Let's begin with the pair of proteins in front of us. The target is the DUF7793 domain-containing protein from Flavobacteriaceae, and the binder is a designed miniprotein of 82 residues, built from five helices.

The target sequence: MRRSHENKYAIYLITEELMHIIYKKDLSIDLKVAQVVVRDRMKLQNGREMPVLCDIRSVRKVNKQARDYLALEGSQWITALAFLIDPPVTDVISSIYVSTQAQSMPTQSFTDKSEALAFLKQHGQL

The starting binder: NNEEEEEDLELDMEDFAKLIKKMSPEQLQVLAENFPELSDVAEEQARGKFKGFSEAQRAALEQKEVKEGLSLILFVANFIMQ

Predicted complex (target, then binder):
């Protein structure tokens, strides 16, 4: 059973049915990058839905085509999503809150990995 | 081919305006503290007067680092504010 993978853009680790994706340093995510990252994530998942810890602290920017792809096709097989991201972006994001609504994929951002993992454990295995 | 990776500099102003319109006055203050280039927009929205980015307001967002940070905010916020 394969539990890790690395490509040009990211490192993937599966631990206790949780997918941890760590984007590499100074990465600009366009559609091509997003497609490769999703392809390799799903290949490693091997037909299994999982919560995802998505470490984007090293990502420089994400263009519109990539954002749209990741939100639609790129979210397949994700049961819950936690972002690890640094200030100042996390300060803005943490000030933002979601009005009550049904979500098929619970999502939140964190600066603290332990809090992100707790969120994923609570929501990702339903 | 320039060495500038700003073809996505066409920061999706429609999506960003939608985000701004959902933010509370307190959230707008945090936005403006971290992105002073948005102070005018944040103030307008806090008073209920923001209708979209003017040409001058778009020009204030031309710095590469500002666009990059905003692209990350848009990326994450789309999943959270859905």
């Amino acid at each position: 059973m394969r539990r890790s993978h690395e490509n040009k853009y990211a490192i993937y680790l599966i631990t206790e049915e949780l997918m941890h994706i760590i984007y590499k340093k100074d990465l600009s995510i366009d559609l091509k990058v997003a497609q490769v990252v999703v392809r390799d994530r799903m290949k490693l998942q091997n037909g299994r839905e999982m919560p995802v810890l998505c470490d984007i602290r090293s990502v420089r920017k994400v263009n519109k085509q990539a954002r749209d792809y990741l939100a639609l096709e790129g979210s397949q097989w994700i049961t819950a999503l936690a972002f690890l991201i640094d200030p100042p972006v996390t300060d803005v994001i943490s000030s933002i809150y979601v009005s009550t609504q049904a979500q098929s994929m619970p999502t939140q951002s964190f600066t603290d990995k332990s809090e992100a993992l707790a969120f994923l454990k609570q929501h990702g295995q339903l | 081919n320039n060495e500038e990776e700003e073809e996505d500099l066409e920061l999706d102003m429609e999506d960003f305006a939608k985000l701004i319109k959902k933010m509370s006055p307190e959230q707008l203050q945090v936005l403006a503290e971290n992105f002073p280039e948005l102070s005018d927009v944040a103030e307008e929205q806090a008073r209920g007067k923001f209708k979209g980015f003017s040409e001058a307001q778009r020009a204030a967002l031309e710095q590469k680092e500002v666009k990059e940070g905003l692209s990350l905010i848009l990326f994450v916020a789309n999943f959270i504010m859905q």

Every structure here, and every verdict on binding, comes from a computer model judging predicted interfaces; nothing has been measured in a laboratory.

In the starting model, the binder touches the target mainly through helices 1, 2 and 5. Helix 5 does most of the greasy work. Its Leu72, Ile73, Phe75, Val76 and Phe79 lie against a hydrophobic surface on the target that includes Leu70, Phe83, Val89, Val92 and Ile93. Helix 2 adds Val30, Leu31 and Asn34 near the target's Val92, while its Gln27 hydrogen-bonds through its side chain to the backbone of the target's Ser95. Around the edge, charge matters: the binder's Asp12 and Asp15 pair with the target's Lys64, and the binder's Glu68 pairs with the target's Arg60.

Each trial mutates the incumbent, meaning the best design so far. A mutation is carried forward only if the result is predicted to bind better.

Trial 1 is I73N, in the middle of helix 5, and it is predicted to impair binding severely. In the incumbent, the binder's Ile73 packs against the target's Val89, Val92 and Ile93. With Asn73 the model no longer settles on a placement it trusts, so there are no new contacts to read. The likely problem is polarity: asparagine offers a polar group to three hydrophobic side chains. The incumbent stays.

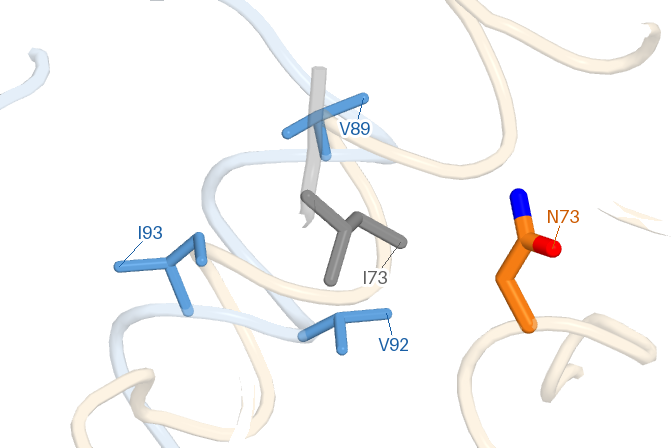
Close-up of I73N laid onto the earlier design's pose, with the old side chain in gray, the new one in orange and the target's Val89, Val92 and Ile93 in blue. Each close-up shows one of several predicted models, with close polar atoms joined by dashes; some don't hold up in repeat predictions, and the text doesn't count them.

Trial 2 is L72W, one residue earlier on helix 5. The mutation is predicted to impair binding. The binder's Leu72 sits on the target's Lys61 and Val89. Trp72 keeps Val89, swaps Lys61 for Val59, and gains a side-chain hydrogen bond to the backbone of Val59. Nearby, though, the binder's Glu68 loses its salt bridge with the target's Arg60 and its packing on Lys61. Perhaps the much larger side chain crowds this edge of the interface, so that its own new contacts don't pay for what its neighbor loses. The incumbent holds.

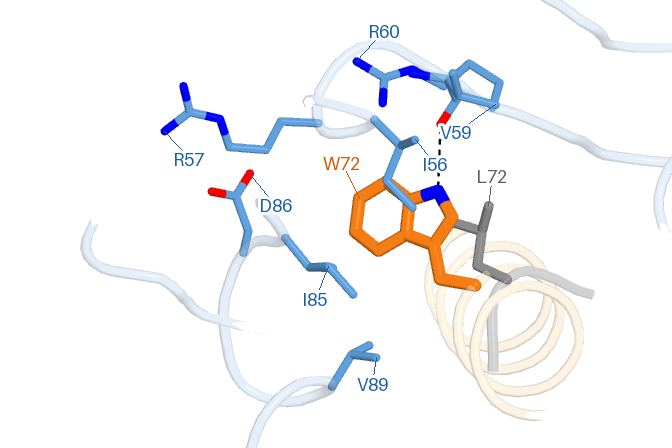
Close-up of L72W, with the target's Ile56, Arg57, Val59, Arg60, Ile85, Asp86 and Val89 drawn.

Trial 3 moves to helix 2 with V30Y, and the model sees no real change in binding. The binder's Val30 packs on the target's Asp91 and Ser95. Tyr30 keeps Ser95 and trades Asp91 for Val92. That looks like an even exchange, plausible for a tyrosine, whose ring can rest on a hydrophobic neighbor. The incumbent is unchanged.

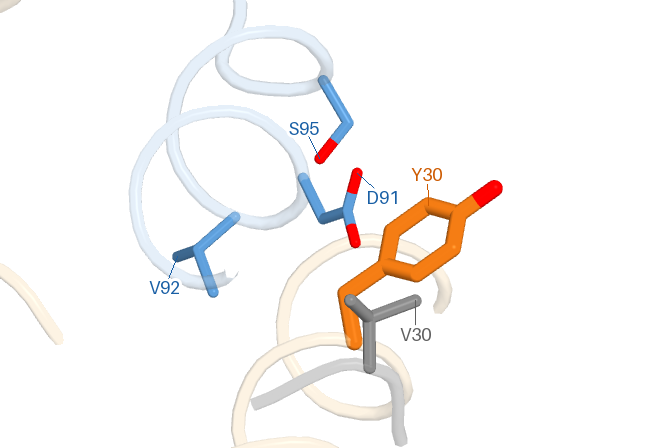
Close-up of V30Y, with the target's Asp91, Val92 and Ser95 drawn.

Trial 4 combines two mutations on helix 5, L72E and A77V, and together they are predicted to impair binding. The binder as a whole takes up a different pose, so contacts can't be compared one for one. In the new pose, the binder's Glu72 forms a salt bridge with the target's Arg67 and packs on Thr100, while Val77, replacing an alanine that only grazed the target's Ile93, has no lasting contact. A charged side chain may suit the old hydrophobic spot at 72 poorly, but the pair leaves the blame unassigned. We keep the incumbent.

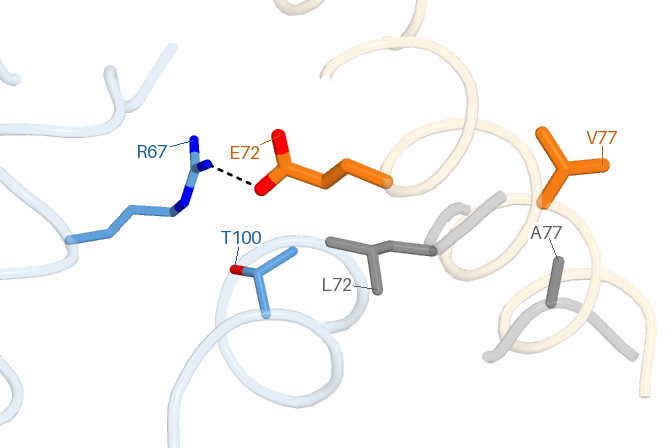
Close-up of L72E and A77V, with the old binder laid onto the new pose and the target's Arg67 and Thr100 drawn.

Trial 5 is another pair, L72F with I73V, and its predicted binding is far worse than the incumbent's. The binder's Phe72 turns to the target's Ile56 and Val59, leaving Lys61 and Val89. Val73 holds on to Val89 and Val92 but loses Ile93. Next door, the binder's Glu68 stops packing on the target's Arg60 and Lys61, and Ser71 loses its side-chain hydrogen bond to the backbone of Val62. One residue has become bulkier and the other smaller, which may upset a close fit, though we can't say which matters more. The incumbent survives.

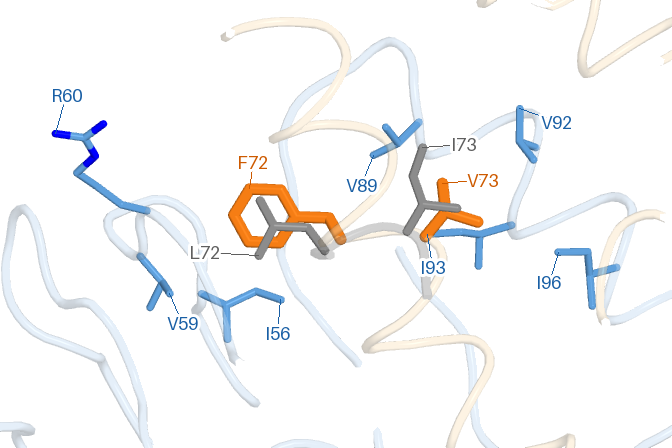
Close-up of L72F and I73V, with the target's Ile56, Val59, Arg60, Val89, Val92, Ile93 and Ile96 drawn.

Trial 6 returns to position 73 alone, with I73S, and again binding is predicted to be severely impaired. The binder's Ile73 gives up its place against the target's Val89, Val92 and Ile93, and the model offers no reliable placement for the serine version. Serine is both smaller and more polar than isoleucine, a poor match for hydrophobic neighbors. The incumbent remains.

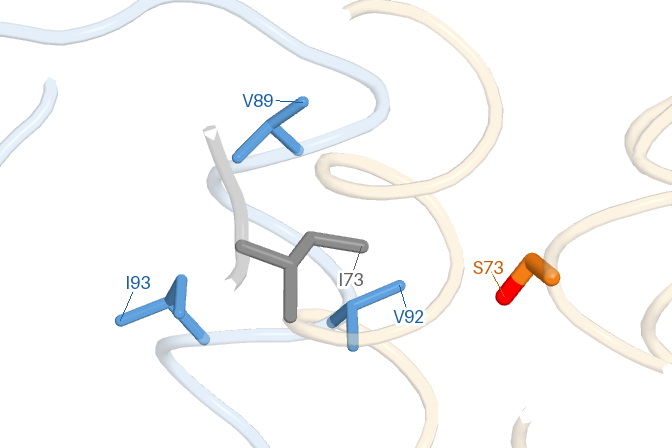
Close-up of I73S laid onto the earlier design's pose, with the target's Val89, Val92 and Ile93 drawn.

Trial 7 is M81K, in the tail just after helix 5, and predicted binding stays about level. The binder's Met81 packs on the target's Ile96. Lys81 leaves it and only brushes Thr100 and Gln103. Meanwhile the binder's Leu19 picks up Ile96, and its Ile80 picks up Tyr97. These hydrophobic contacts may make up for the one lost. The incumbent stands.

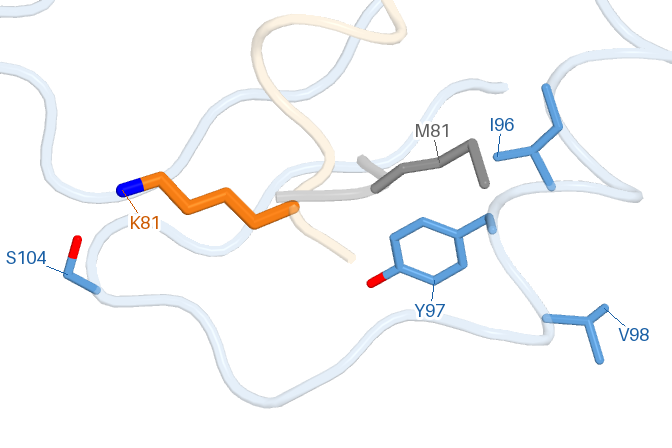
Close-up of M81K, with the target's Ile96, Tyr97, Val98 and Ser104 drawn.

Trial 8 pairs E68I with A77S, both on helix 5, and the result is a large predicted loss of binding. The binder's Glu68 had packed on the target's Arg60 and Lys61 and formed a salt bridge with Arg60. Ala77 had made only slight contact with Ile93. With both changed, the model gives no dependable pose. Isoleucine can't replace a negative charge facing two basic residues, which may be part of the story, but the trial doesn't separate the two mutations. The incumbent carries on.

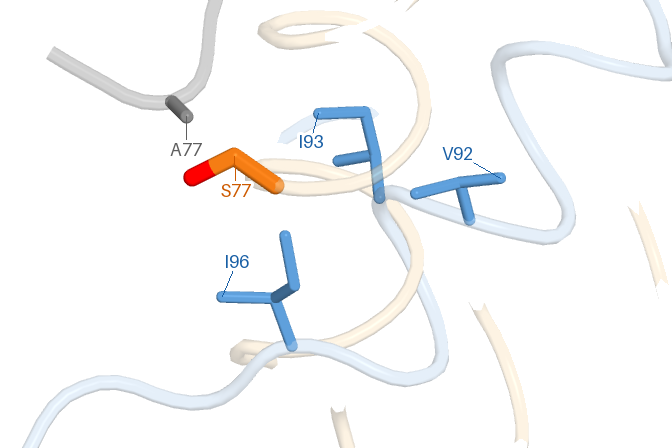
Close-up of A77S laid onto the earlier design's pose, with the target's Val92, Ile93 and Ile96 drawn.

Trial 9 is Q27Y on helix 2, and the prediction barely moves. The binder's Gln27 hydrogen-bonds through its side chain to the backbone of the target's Ser95 and packs on Ser95, Ile96 and Tyr97. Tyr27 keeps only the packing on Ser95. The binder's Leu19 now reaches Ile96, which may cover part of the loss. The incumbent is kept.

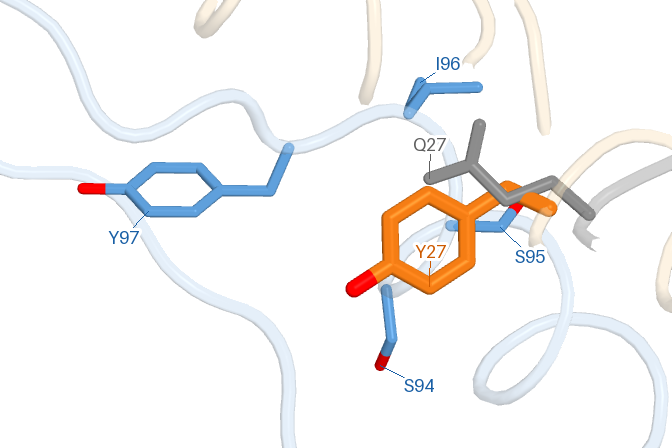
Close-up of Q27Y, with the target's Ser94, Ser95, Ile96 and Tyr97 drawn.

Trial 10 is I73L, and this mutation is predicted to improve binding. The binder's Leu73 touches the same three target residues as Ile73 did: Val89, Val92 and Ile93. The differences lie around it. The binder's Leu72 moves from the target's Val89 to Val59, Asn78 gains packing on Arg67, and Ile80 gains Tyr97. Leucine is as hydrophobic a choice as isoleucine but differently branched, and that change of shape may let the neighbors settle better. I73L is carried forward, and the design that holds it becomes the incumbent.

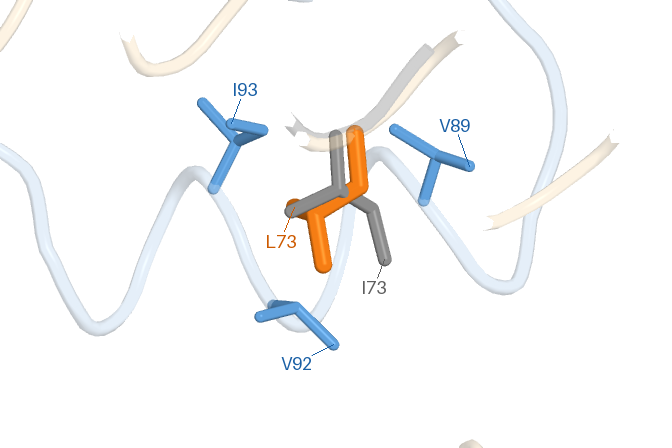
Close-up of I73L, with the target's Val89, Val92 and Ile93 drawn.

Trial 11 is R47K on helix 3, and predicted binding is essentially the same. The binder's Arg47 has no lasting contact with the target, and neither does Lys47. The positive charge is also preserved, so there is little reason to expect a shift. The incumbent, with Leu73, continues.

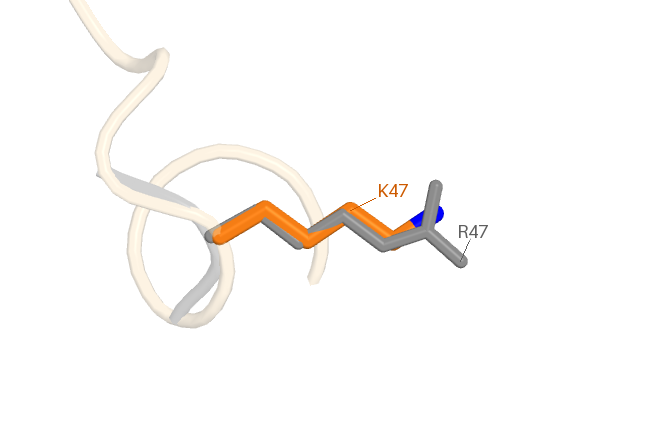
Close-up of R47K, with no target residue near enough to be drawn.

Trial 12 is E62R on helix 4, and it is predicted to improve binding by a wide margin. Yet neither Glu62 nor Arg62 on the binder touches the target. Elsewhere the changes go both ways. The binder's Asp15 gains packing on the target's Lys64, Asn34 gains Asp91, and Ser71 gains Lys61. Against that, the binder's Glu68 and Leu72 both lose Lys61, and Asn78 loses its packing on Arg67. These contacts don't explain a gain of this size, so it is best left unexplained. E62R joins I73L in the new incumbent.

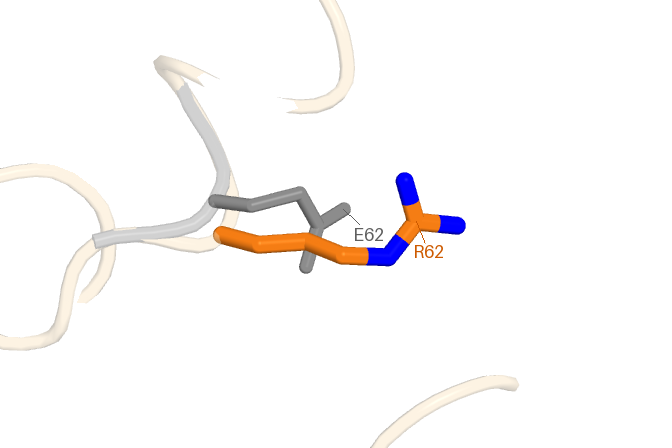
Close-up of E62R, with no target residue near enough to be drawn.

Trial 13 is M81L, back in the tail, and no meaningful change is predicted. Both the binder's Met81 and its replacement, Leu81, pack on the target's Ile96. One hydrophobic side chain stands in for another. The incumbent stays put.

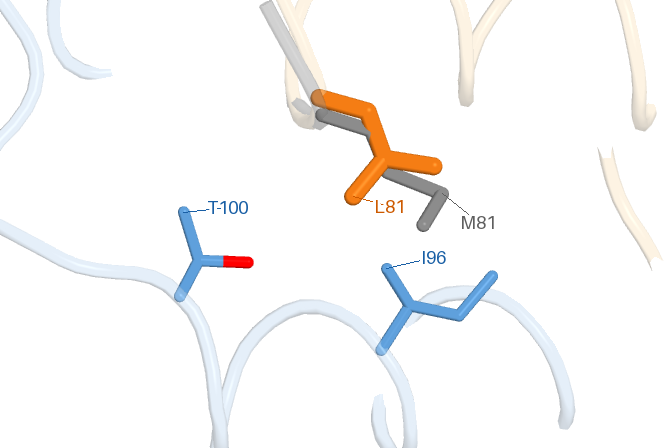
Close-up of M81L, with the target's Ile96 and Thr100 drawn.

Trial 14 is Q27L, and predicted binding is again about equal. In this incumbent, the binder's Gln27 uses its side chain to hydrogen-bond both the backbone of the target's Ser95 and Ser99, and it packs on Ser95. Leu27 can make neither hydrogen bond, but it packs on Ser95 and Ile96. Elsewhere, the binder's Asn34 loses Asp91, while the backbone of its Ile80 gains a hydrogen bond to Gln103. Hydrophobic contact may be offsetting lost polar contact. The incumbent is retained.

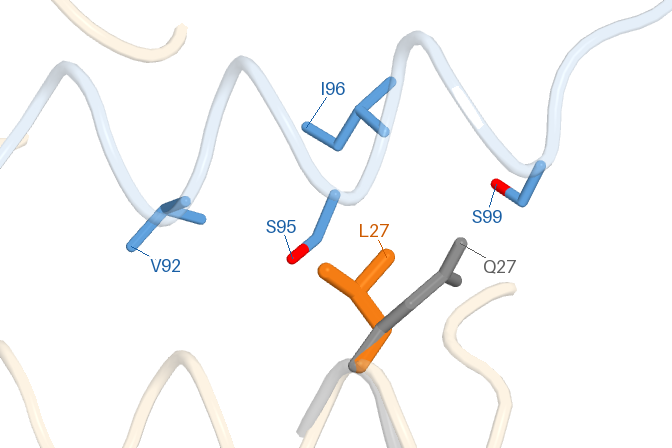
Close-up of Q27L, with the target's Val92, Ser95, Ile96 and Ser99 drawn.

Trial 15 is F75L, in the hydrophobic stretch of helix 5, and the model calls it roughly a tie. The binder's Phe75 packs on the target's Ile56, Val62, Arg67, Leu70 and Phe83. The smaller Leu75 keeps Val62, Arg67 and Leu70 but gives up Ile56 and Phe83. The backbone of the binder's Ile80 also gains a hydrogen bond to Gln103. Leucine seems to preserve enough of the hydrophobic contact to hold level. The incumbent is not replaced.

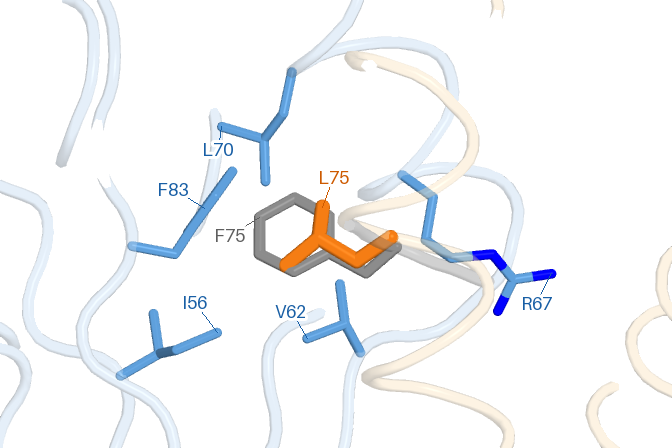
Close-up of F75L, with the target's Ile56, Val62, Arg67, Leu70 and Phe83 drawn.

Trial 16 is D8G, near the start of helix 1, and it is predicted to impair binding. The binder's Asp8 makes only a faint contact with the target's Asn63, and Gly8 makes none that lasts. So slight a contact is a thin explanation. The mutation also removes a negative charge from a helix that faces basic target residues, which may contribute. The incumbent stays in place.

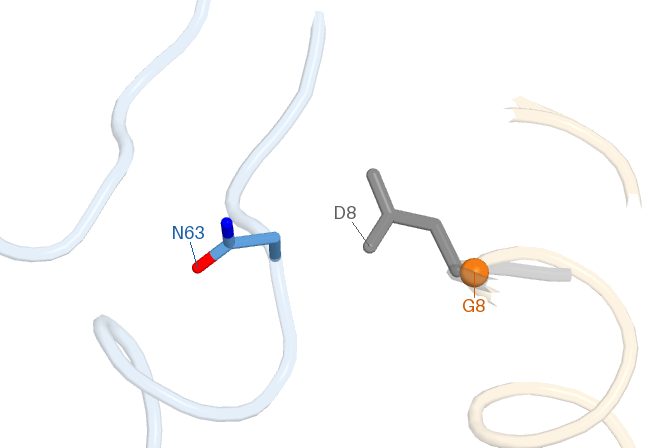
Close-up of D8G, with the target's Asn63 drawn.

Trial 17 joins L11D on helix 1 with N78R on helix 5, and the pair is predicted to improve binding. The binder's Asp11 still packs on the target's Lys64, as Leu11 did. Asn78 had hydrogen-bonded through its side chain to the backbone of the target's Arg67. Arg78 gives that up for a salt bridge with Asp68, keeping its packing on Ala71. The binder's Met23 also gains Ile96, and Ile80 gains Ile93 and a backbone hydrogen bond to Gln103. Both new charges lie near target residues of opposite charge, a sensible reason for the gain, though the trial can't divide the credit. Both mutations enter the incumbent.

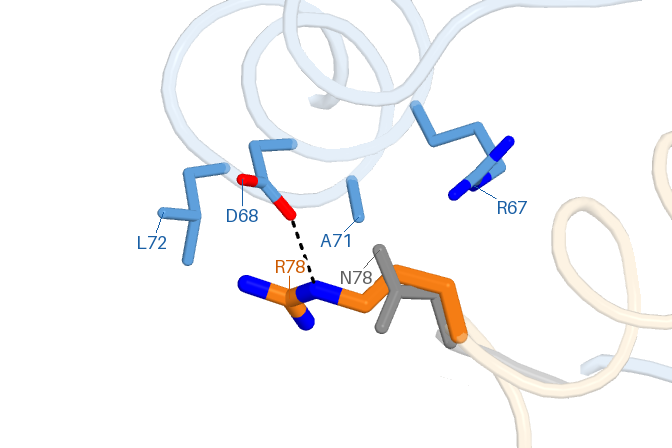
Close-up of N78R, with the target's Arg67, Asp68, Ala71 and Leu72 drawn.

Trial 18 is S71E on helix 5, and predicted binding hardly differs. The side chain at 71 keeps its hydrogen bond to the backbone of the target's Val62, but Glu71 loses the packing that Ser71 had on Lys61. The binder's Glu68 also loses its salt bridge with Arg60, while its Gln82 gains a side-chain hydrogen bond to the backbone of Ala71. Gains and losses in polar contact may roughly cancel. The incumbent is unaltered.

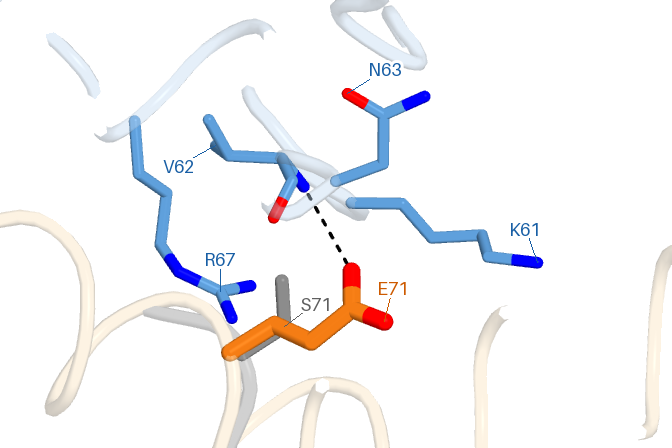
Close-up of S71E, with the target's Lys61, Val62, Asn63 and Arg67 drawn.

Trial 19 is L73A, and the mutation is predicted to impair binding. The binder's Leu73 packs on the target's Val89, Val92 and Ile93. Ala73 merely grazes Val89 and Ile93 and loses Val92. Some binder residues gain contacts elsewhere: Asp8 with Asn63, Leu19 with Ile96, Val30 with Asp91. Others lose them: Met23 with Ile96, Phe35 with Pro88, Ile80 with Ile93. Alanine is hydrophobic but small, and probably leaves too little to fill the space. The incumbent keeps Leu73.

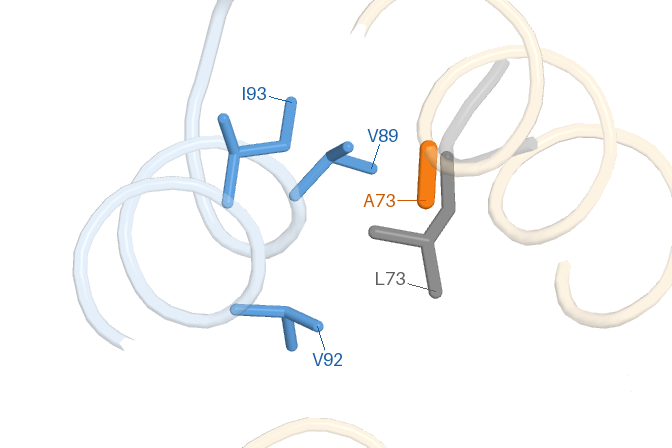
Close-up of L73A, with the target's Val89, Val92 and Ile93 drawn.

That is the last trial, so the incumbent from trial 17 is the overall best. It carries four mutations, I73L, E62R, L11D and N78R, and is predicted to bind far better than the starting design, through an interface the model places with confidence.

The final binder: NNEEEEEDLEDDMEDFAKLIKKMSPEQLQVLAENFPELSDVAEEQARGKFKGFSEAQRAALRQKEVKEGLSLLLFVARFIMQ

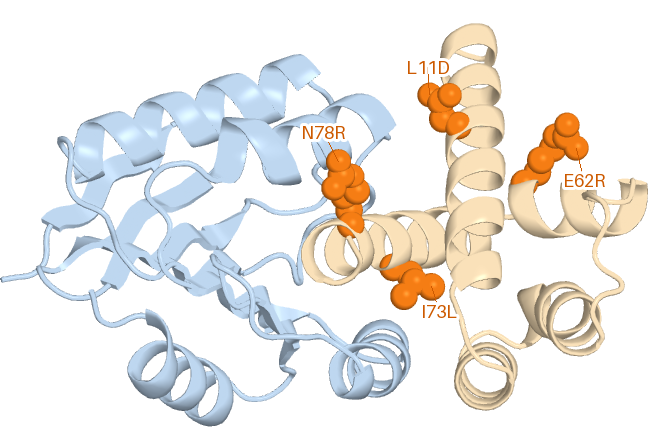
The whole final complex, with the target in pale blue, the binder in pale orange and the side chains that differ from the start shown as orange spheres.

So what does this target want from a binder? Above all, the predictions favor a well-filled hydrophobic contact from helix 5. Position 73 is the clearest case. It faces the target's Val89, Val92 and Ile93, and leucine does best there, ahead of isoleucine. Alanine is predicted to be worse than leucine, and asparagine and serine far worse than isoleucine. Valine also appears in a much weaker design, but alongside a change at 72.

At position 72, leucine is the safe choice. Tryptophan alone is predicted to hurt, and phenylalanine and glutamate both appear in weaker pairs. Position 75 is more forgiving: phenylalanine touches more of the target, yet leucine is predicted to do about as well. Phe79, never varied, covers a broad patch that includes the target's Leu70, Leu81 and Phe83.

Around that core, the predictions favor matching charges. In the final model, the binder's Asp12 and Asp15 pair with the target's Arg67, and Asp15 also pairs with Lys64. Glu68 pairs with Arg60, and Arg78 with Asp68. The gain with Asp11 and Arg78 belongs to the two together, and the loss with Ile68 came with a second mutation, so each is a lead rather than a rule. Asp8 is worth keeping over glycine, even though its contact is slight.

Other positions leave room to choose. Tyrosine at 30, tyrosine or leucine at 27, lysine or leucine at 81, and glutamate at 71 are all predicted to make little difference. And Arg62 is a reminder to stay modest: it brings a large predicted gain without touching the target, and the contacts don't tell us why. What to avoid is clearer: polar or undersized side chains at 73, and bulky aromatic ones at 72.